Our target is a galectin from Anopheles.

Target sequence: MAQLPVYNPPSPFLGQLPSGLGLYRKITIRGRMTHDMFNINLQVGPNVDPRDNSALHISIRPREGLIVRNTYQFQSWGVEERFGGCPVQKRSYFDVSITVKPDSYGIAVNGCHFCDFNHRMPYASVRFIHTGPGAQIDAIITE

Starting minibinder: MAKTVEELREIALERFEEKFAKGDQDFKSQGYGEIQFEVTDEDGNPRFLIFSAFYDEDDNALKLSYSMNPINQ

Structure prediction before any mutation:
Amino acid sequence: MAQLPVYNPPSPFLGQLPSGLGLYRKITIRGRMTHDMFNINLQVGPNVDPRDNSALHISIRPREGLIVRNTYQFQSWGVEERFGGCPVQKRSYFDVSITVKPDSYGIAVNGCHFCDFNHRMPYASVRFIHTGPGAQIDAIITE
Amino acid sequence: MAKTVEELREIALERFEEKFAKGDQDFKSQGYGEIQFEVTDEDGNPRFLIFSAFYDEDDNALKLSYSMNPINQ
Repeated sequence: MAQLPVYNPPSPFLGQLPSGLGLYRKITIRGRMTHDMFNINLQVGPNVDPRDNSALHISIRPREGLIVRNTYQFQSWGVEERFGGCPVQKRSYFDVSITVKPDSYGIAVNGCHFCDFNHRMPYASVRFIHTGPGAQIDAIITE
Repeated sequence: MAKTVEELREIALERFEEKFAKGDQDFKSQGYGEIQFEVTDEDGNPRFLIFSAFYDEDDNALKLSYSMNPINQ
């Protein structure tokens, strides 16, 4: 299994998170949008078809002016959180950072805090990261 | 005998075209579809071959990308 950090990974990409997630660990995804949507999923298992449970789904949608946050559980999408607009523009570089906090994921975009997404399932169950098409990814880094 | 990546690409493309033509809700709401196969690489290791497709409005065509990812943990 590909392990982080990775540089210039293929698209789509599936990577294993070393030792899973822990409090105040951070994942950073840097890239450039090539299309109107790019998705990041923190998953409990490696499958995307059908998709394994996803504790955090982030969908960057510059044309719609949104970054959608959600979960995927039992082959079903949860309730979307759509607040905050979209500081990422089409065909633009981006940096998305995800920090594990006790009650939420802290999500920063381009160096600025964007939102908190409350845990809907245990972060300790996450073992994988998936990134979809729609961006050229420069790096996926853990700290 | 195992199928080649090119044979699986053709299968995936046919399935994506069907999903797109039927107005597949995930295709519309997620902006792309994904189809996964289990394959064996040149070294005999199991991998997920993941195809992703999105509709490129500028070219009026489905665009396919793929990657091969390890299954073992």

Every structure here is computed, and every effect on binding is a judgment drawn from a model's rating of the predicted interface, with nothing measured.

## Mutant 1

We begin with S29Q, Y32T and E34D. The binder's Ser29, in helix 2, grazes the target's Arg61. Loop residue Tyr32 touches target Asn39 and Pro133, while Glu34, in strand 1, meets Val48, Arg51 and His130.

Predicted binding is greatly improved, and this becomes the baseline. Gln29 rests against target Trp77, Thr32 keeps the hydrogen bond to Asn39, and Asp34 keeps the salt bridge to Arg51. The binder's Gln25 and Asp26 also engage Trp77, so helix 2 probably seats better, though we can't credit any single swap.

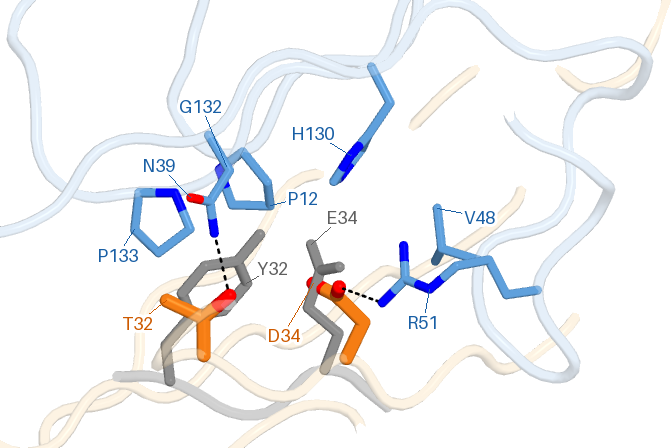
E34D and Y32T, with old side chains gray, new ones orange, and target residues including Asn39, Val48, Arg51 and Pro133 blue. In every panel, a dashed line is a polar contact in that particular model; a bond that most other predictions lack is treated as absent in the text.

## Mutant 2

Now take Q30F with D58T. Gln30, in helix 2, contacts target Asn39, His57 and Trp77; Asp58, in a loop, just brushes Arg63.

The pair is predicted to destabilize the complex severely. Phe30 lies against target Met37 and Arg61 instead, Thr58 finds no lasting partner, and neighboring binder residues lose their packing on Trp77. The ring may fit poorly in glutamine's polar site.

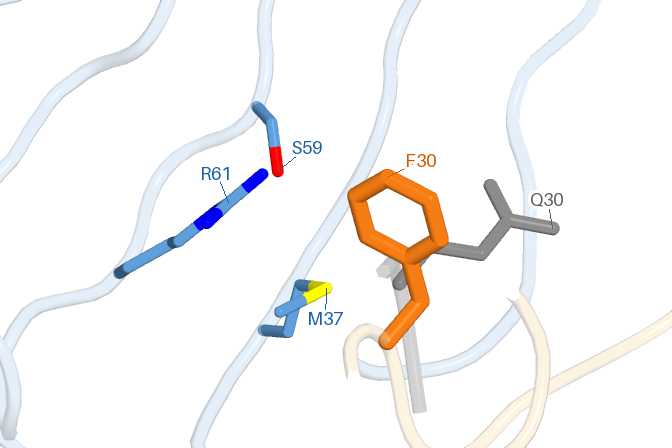
Q30F beside target Met37, Ser59 and Arg61, with the old binder overlaid on the new pose.

## Mutant 3

Here we have Q29Y, D34T and Y66M. Gln29 touches target Arg61 and Trp77, Asp34 pairs with Arg51, and Tyr66, in strand 3, skims Ser11 and Pro12.

Predicted binding is reduced. Tyr29 still reaches target Trp77, and Met66 stays peripheral. Thr34, however, offers Arg51 a neutral hydrogen bond in place of a salt bridge, and the binder's Ile50 leaves target Pro12 and Leu14. Either loss could matter.

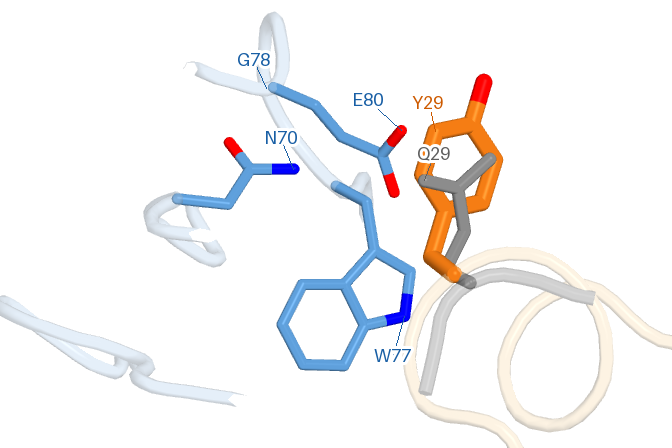
Q29Y among target Asn70, Trp77 and Glu80.

## Mutant 4

Consider Q25E and I35S. Gln25, in helix 2, leans on target Trp77 and hydrogen-bonds to its backbone. Ile35, in strand 1, hardly reaches target Asp49.

These swaps are predicted to stabilize the complex, so we carry both forward. Glu25 keeps only the packing and Ser35 remains marginal, which doesn't explain the gain. It may arise elsewhere: the binder's Arg15, in helix 1, forms a salt bridge with target Asp49, and Gln29 adds hydrogen bonds to His57 and Asn70.

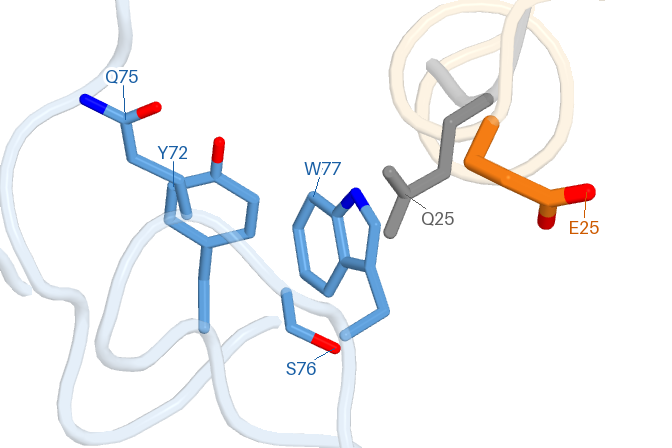
Q25E near target Tyr72, Gln75 and Trp77.

## Mutant 5

Next come D26N, S52A and S65A. Asp26, in helix 2, makes a salt bridge to target Arg51 and a hydrogen bond to Trp77. Ser52, in strand 2, sits on target Pro133, which Ser65, in strand 3, only grazes.

This time predicted binding is reduced. The alanines touch much what the serines did, but Asn26 loses target Arg51 and nearly lets go of Trp77. Removing that negative charge is the likeliest cost.

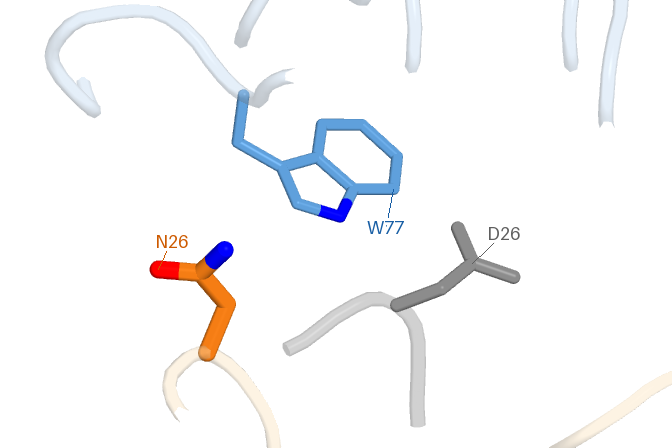
D26N next to target Trp77, with the old binder superposed on the new pose.

## Mutant 6

I50V and D56A both fall in strand 2. Ile50 nestles among target Pro12, Leu14 and Val48, and Asp56 hydrogen-bonds to His35.

We see a large reduction in predicted binding. Valine, one carbon smaller, reaches only Val48 in that hydrophobic patch, and alanine has no side-chain group to bond with His35. Both truncations plausibly contribute.

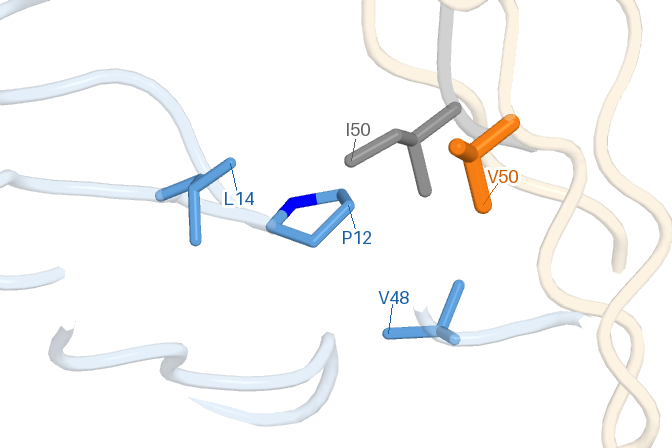
I50V against target Pro12, Leu14 and Val48.

## Mutant 7

Staying on strand 2, we have F48Y, S52I and F54L. Phe48 lies against target Met1 and Pro46, Ser52 against Pro133, and Phe54 against His35 and Pro133.

The complex is predicted to be strongly destabilized. Ile52 adds target Pro12 and Leu54 adds Met37, but Tyr48 loses its packing, and the salt bridges from binder Arg15 and Asp26 disappear. Reshaping this face of the sheet may disturb how the rest docks.

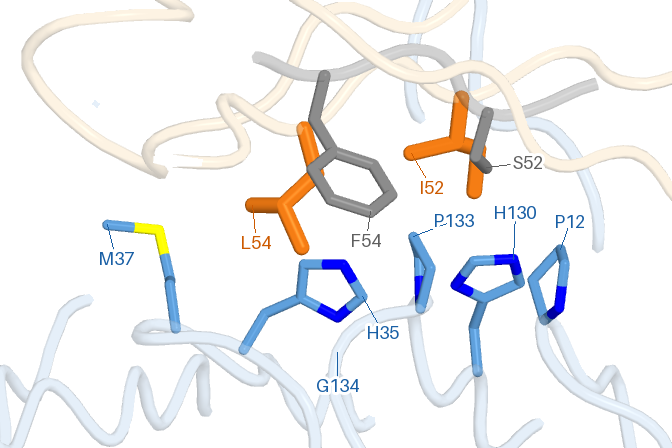
F54L and S52I with target Pro12, His35, Met37 and Pro133.

## Mutant 8

What about Q29D, Q30R and I50T? Gln29's side chain hydrogen-bonds to target Asn70 and Glu80, and Gln30's to Asn39, Asn41 and His57. Ile50 covers the target's hydrophobic patch.

Predicted binding is sharply reduced, and no reliable pose emerges, so we can only reason from chemistry. Asp29 might repel target Glu80, Arg30 might repel Arg51, and threonine brings a hydroxyl to a greasy surface.

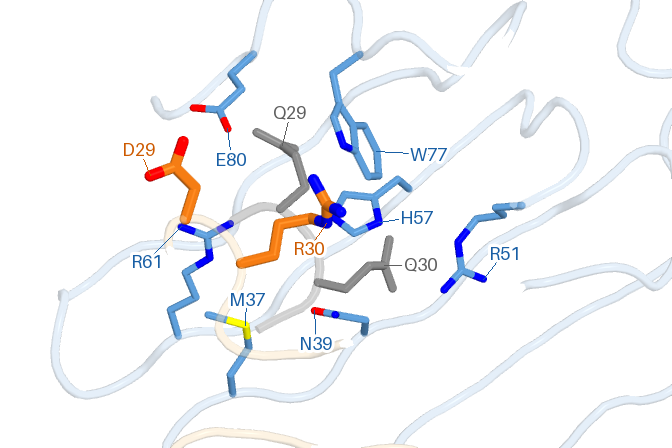
Q30R and Q29D with target Asn39, Arg51, His57, Trp77 and Glu80.

## Mutant 9

This mutant combines Q29K, Q36F and N72Y. Gln29 engages target Asn70, Trp77 and Glu80. Gln36, in strand 1, bonds to the target backbone at Pro46 and Val48, and Asn72, in the binder's tail, skims Met1 and Gln16.

Together they are predicted to destabilize the complex greatly. Both new rings find packing, but Phe36 gives up glutamine's hydrogen bonds, and Lys29 retains only a backbone bond to target Arg61. Binder Gln30 also loses bonds to Asn39 and Asn41. Apparently the packing can't repay those polar losses.

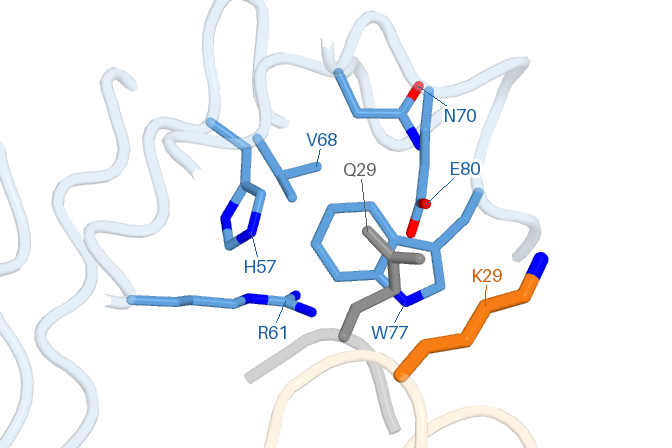
Q29K amid target His57, Arg61, Asn70, Trp77 and Glu80.

## Mutant 10

Now look at D26E, S65A and N72Y. Asp26 holds target Arg51 and Trp77, while Ser65 lightly touches Pro133, and Asn72 brushes Met1 and Gln16.

The result is reduced predicted binding. Tyr72 bonds to the target backbone at Ala2 and Leu14, and Ala65 changes little, but Glu26 has no stable contact. Since asparagine also disengages here, position 26 seems to need aspartate's length as well as its charge.

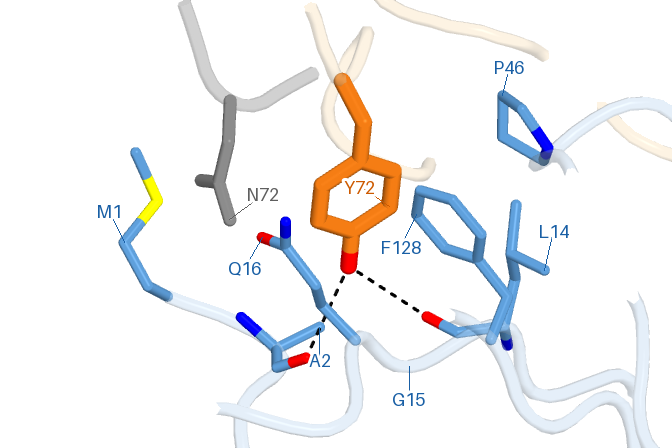
N72Y alongside target Ala2, Leu14, Gln16 and Phe128.

## Mutant 11

Our next swaps are E57M, S65A and Y66E. Glu57, in a loop, forms a salt bridge with target Arg63 but sits near the similarly charged Asp36. Ser65 and Tyr66 graze target Ser11 and Pro12.

Predicted binding is improved, and all three join the baseline. Met57 lies against target Asp36 and Arg63, bonding to Asp36 through its own backbone. Ala65 settles on target Pro133, and Glu66 stays marginal. Relief of repulsion at position 57 may outweigh the lost salt bridge, although that swap isn't tested alone.

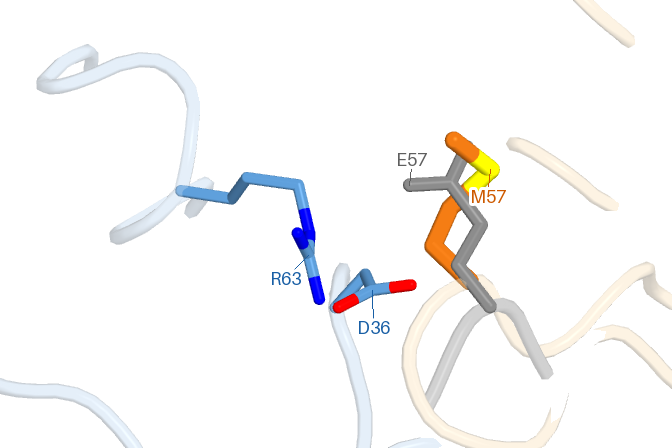
E57M with target Asp36 and Arg63.

## Mutant 12

Let's turn to Q29I, D58Y and N72V. Gln29 bonds to target Asn70 and Glu80, Asp58 now has salt bridges to Arg63 and Arg91, and Asn72 scarcely meets Met1.

A large destabilization is predicted, with the pose too uncertain for us to read contacts. Presumably isoleucine can't replace glutamine's hydrogen bonds, nor tyrosine the charge that attracts those arginines.

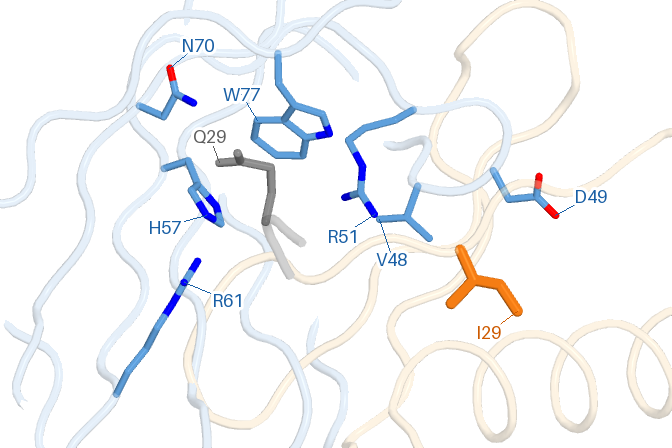
Q29I placed on the baseline's pose, near target His57, Arg61, Asn70 and Trp77.

## Mutant 13

Here the pair is D56K and N72F. Asp56 bonds to target His35, close to the negative Asp36, and Asn72 lies at the fringe by Met1.

Predicted binding falls steeply. Phe72 finds target Gly15, Gln16 and Phe128, but Lys56 has no steady partner, and binder Arg15 and Asp26 lose their salt bridges. As with D56A, losing the bond to target His35 is a plausible cause.

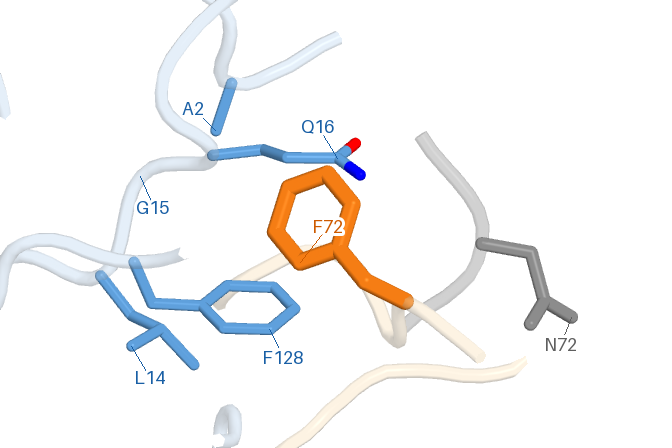
N72F near target Gly15, Gln16 and Phe128, with the old binder overlaid on the new pose.

## Mutant 14

Now take F54N and D56R. Both original residues touch target His35, and Phe54 also covers Pro133.

This mutant is predicted to destabilize the complex markedly. Asn54 turns to target Met37, while Arg56 pairs with Glu64 but approaches the positive Arg61. Binder Gln29 loses its backbone hydrogen bonds too. The new contacts seem to come at the expense of the established fit.

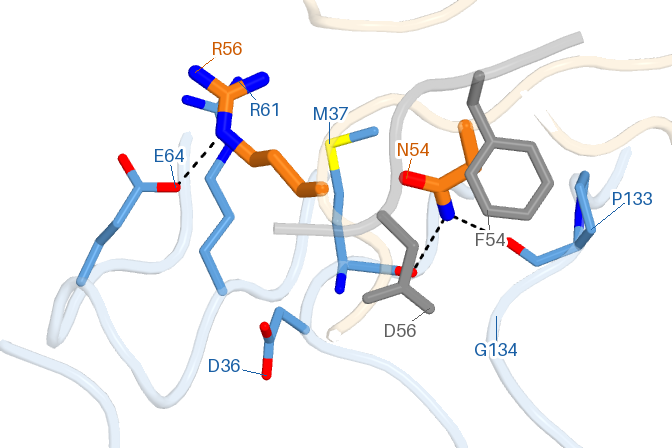
D56R and F54N with target Met37, Arg61 and Glu64, the old binder superposed on the new pose.

## Mutant 15

Next are G33L, D34V and S52A. Gly33, in strand 1, has no regular target contact; Asp34 meets target Val48 and Arg51, and Ser52 meets Pro133.

Predicted binding is greatly reduced. Leu33 gains no partner and Ala52 keeps Pro133, but Val34 retains only Val48. Losing the salt bridge to target Arg51 probably hurts, as with D34T, and replacing glycine may also strain the binder's backbone.

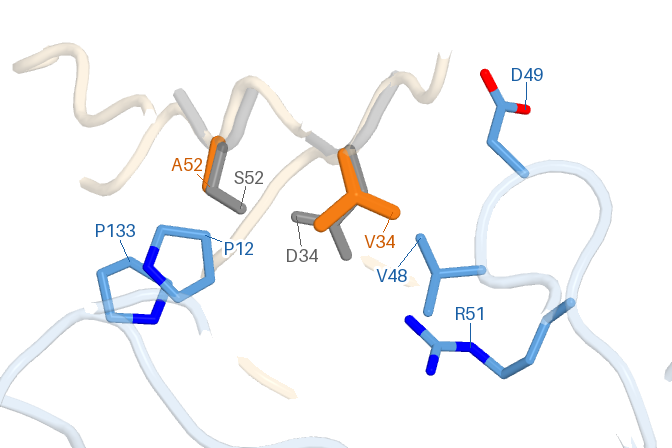
D34V and S52A with target Val48, Arg51 and Pro133.

## Mutant 16

Consider Q29L with F54I. Gln29 combines packing on target Trp77 with bonds to Asn70 and Glu80, and Phe54 spans His35 and Pro133.

The swaps are predicted to destabilize the complex. Ile54 keeps its partners and adds target Met37. Leu29 still leans on Trp77 but can't make side-chain hydrogen bonds, and binder Gln30 loses its bonds to Asn39. Packing alone appears insufficient at position 29.

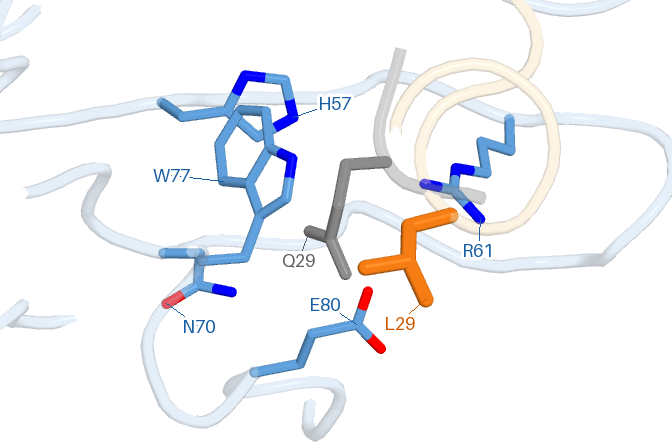
Q29L surrounded by target His57, Arg61, Asn70, Trp77 and Glu80.

## Mutant 17

Here we have K28Y, T32L and S67L. The backbone of Lys28, in helix 2, bonds to target Arg61. Thr32 rests on target Pro133, and Ser67, in strand 3, bonds to Pro12's backbone.

Predicted binding is much reduced. The binder shifts position: Tyr28 and Leu32 make only glancing contacts, Leu67 lies on target Pro12 and Phe13 without the hydrogen bond, and Asp26 loses its bonds to Arg51 and Trp77. Added bulk may be forcing the move.

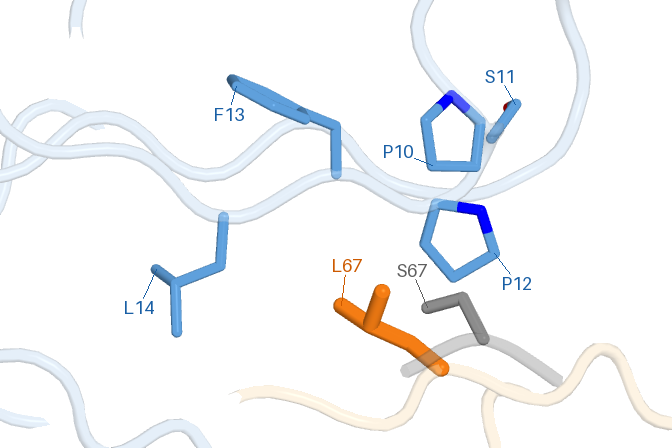
S67L along the target stretch from Pro10 to Leu14.

## What this target wants

The best design overall is mutant 11, with predicted binding greatly improved over the start. It carries Q25E, S29Q, Y32T, E34D, I35S, E57M, S65A and Y66E.

Final sequence: MAKTVEELREIALERFEEKFAKGDEDFKQQGTGDSQFEVTDEDGNPRFLIFSAFYDMDDNALKLAESMNPINQ

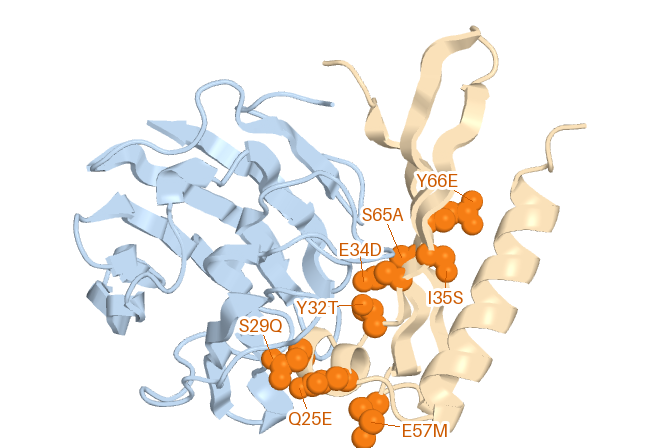
The whole final complex, with the target pale blue, the binder pale orange and the changed side chains as orange spheres.

Because the swaps always come in groups, our lessons about single positions are inferences. In the binder's helix 2, the predictions favor glutamines at 29 and 30, whose amides can both donate and accept hydrogen bonds in the polar site beside target Trp77. They favor aspartates at binder positions 26 and 34, both paired with target Arg51.

Across the binder's sheet, they favor Phe48 and Ile50 on the hydrophobic surface around target Leu14, Phe54 and Asp56 at target His35, and Gln36 and Ser67 bonding to the target's backbone. In the binder's loop, they favor a neutral methionine at 57, beside target Asp36, with Asp58 kept for target Arg63 and Arg91.

The predictions argue against neutralizing those aspartates, shortening Ile50, or trading hydrogen-bonding side chains for bulky hydrophobic ones. Extra packing from the binder's tail never rescues predicted binding in a mutant that gives up these central contacts.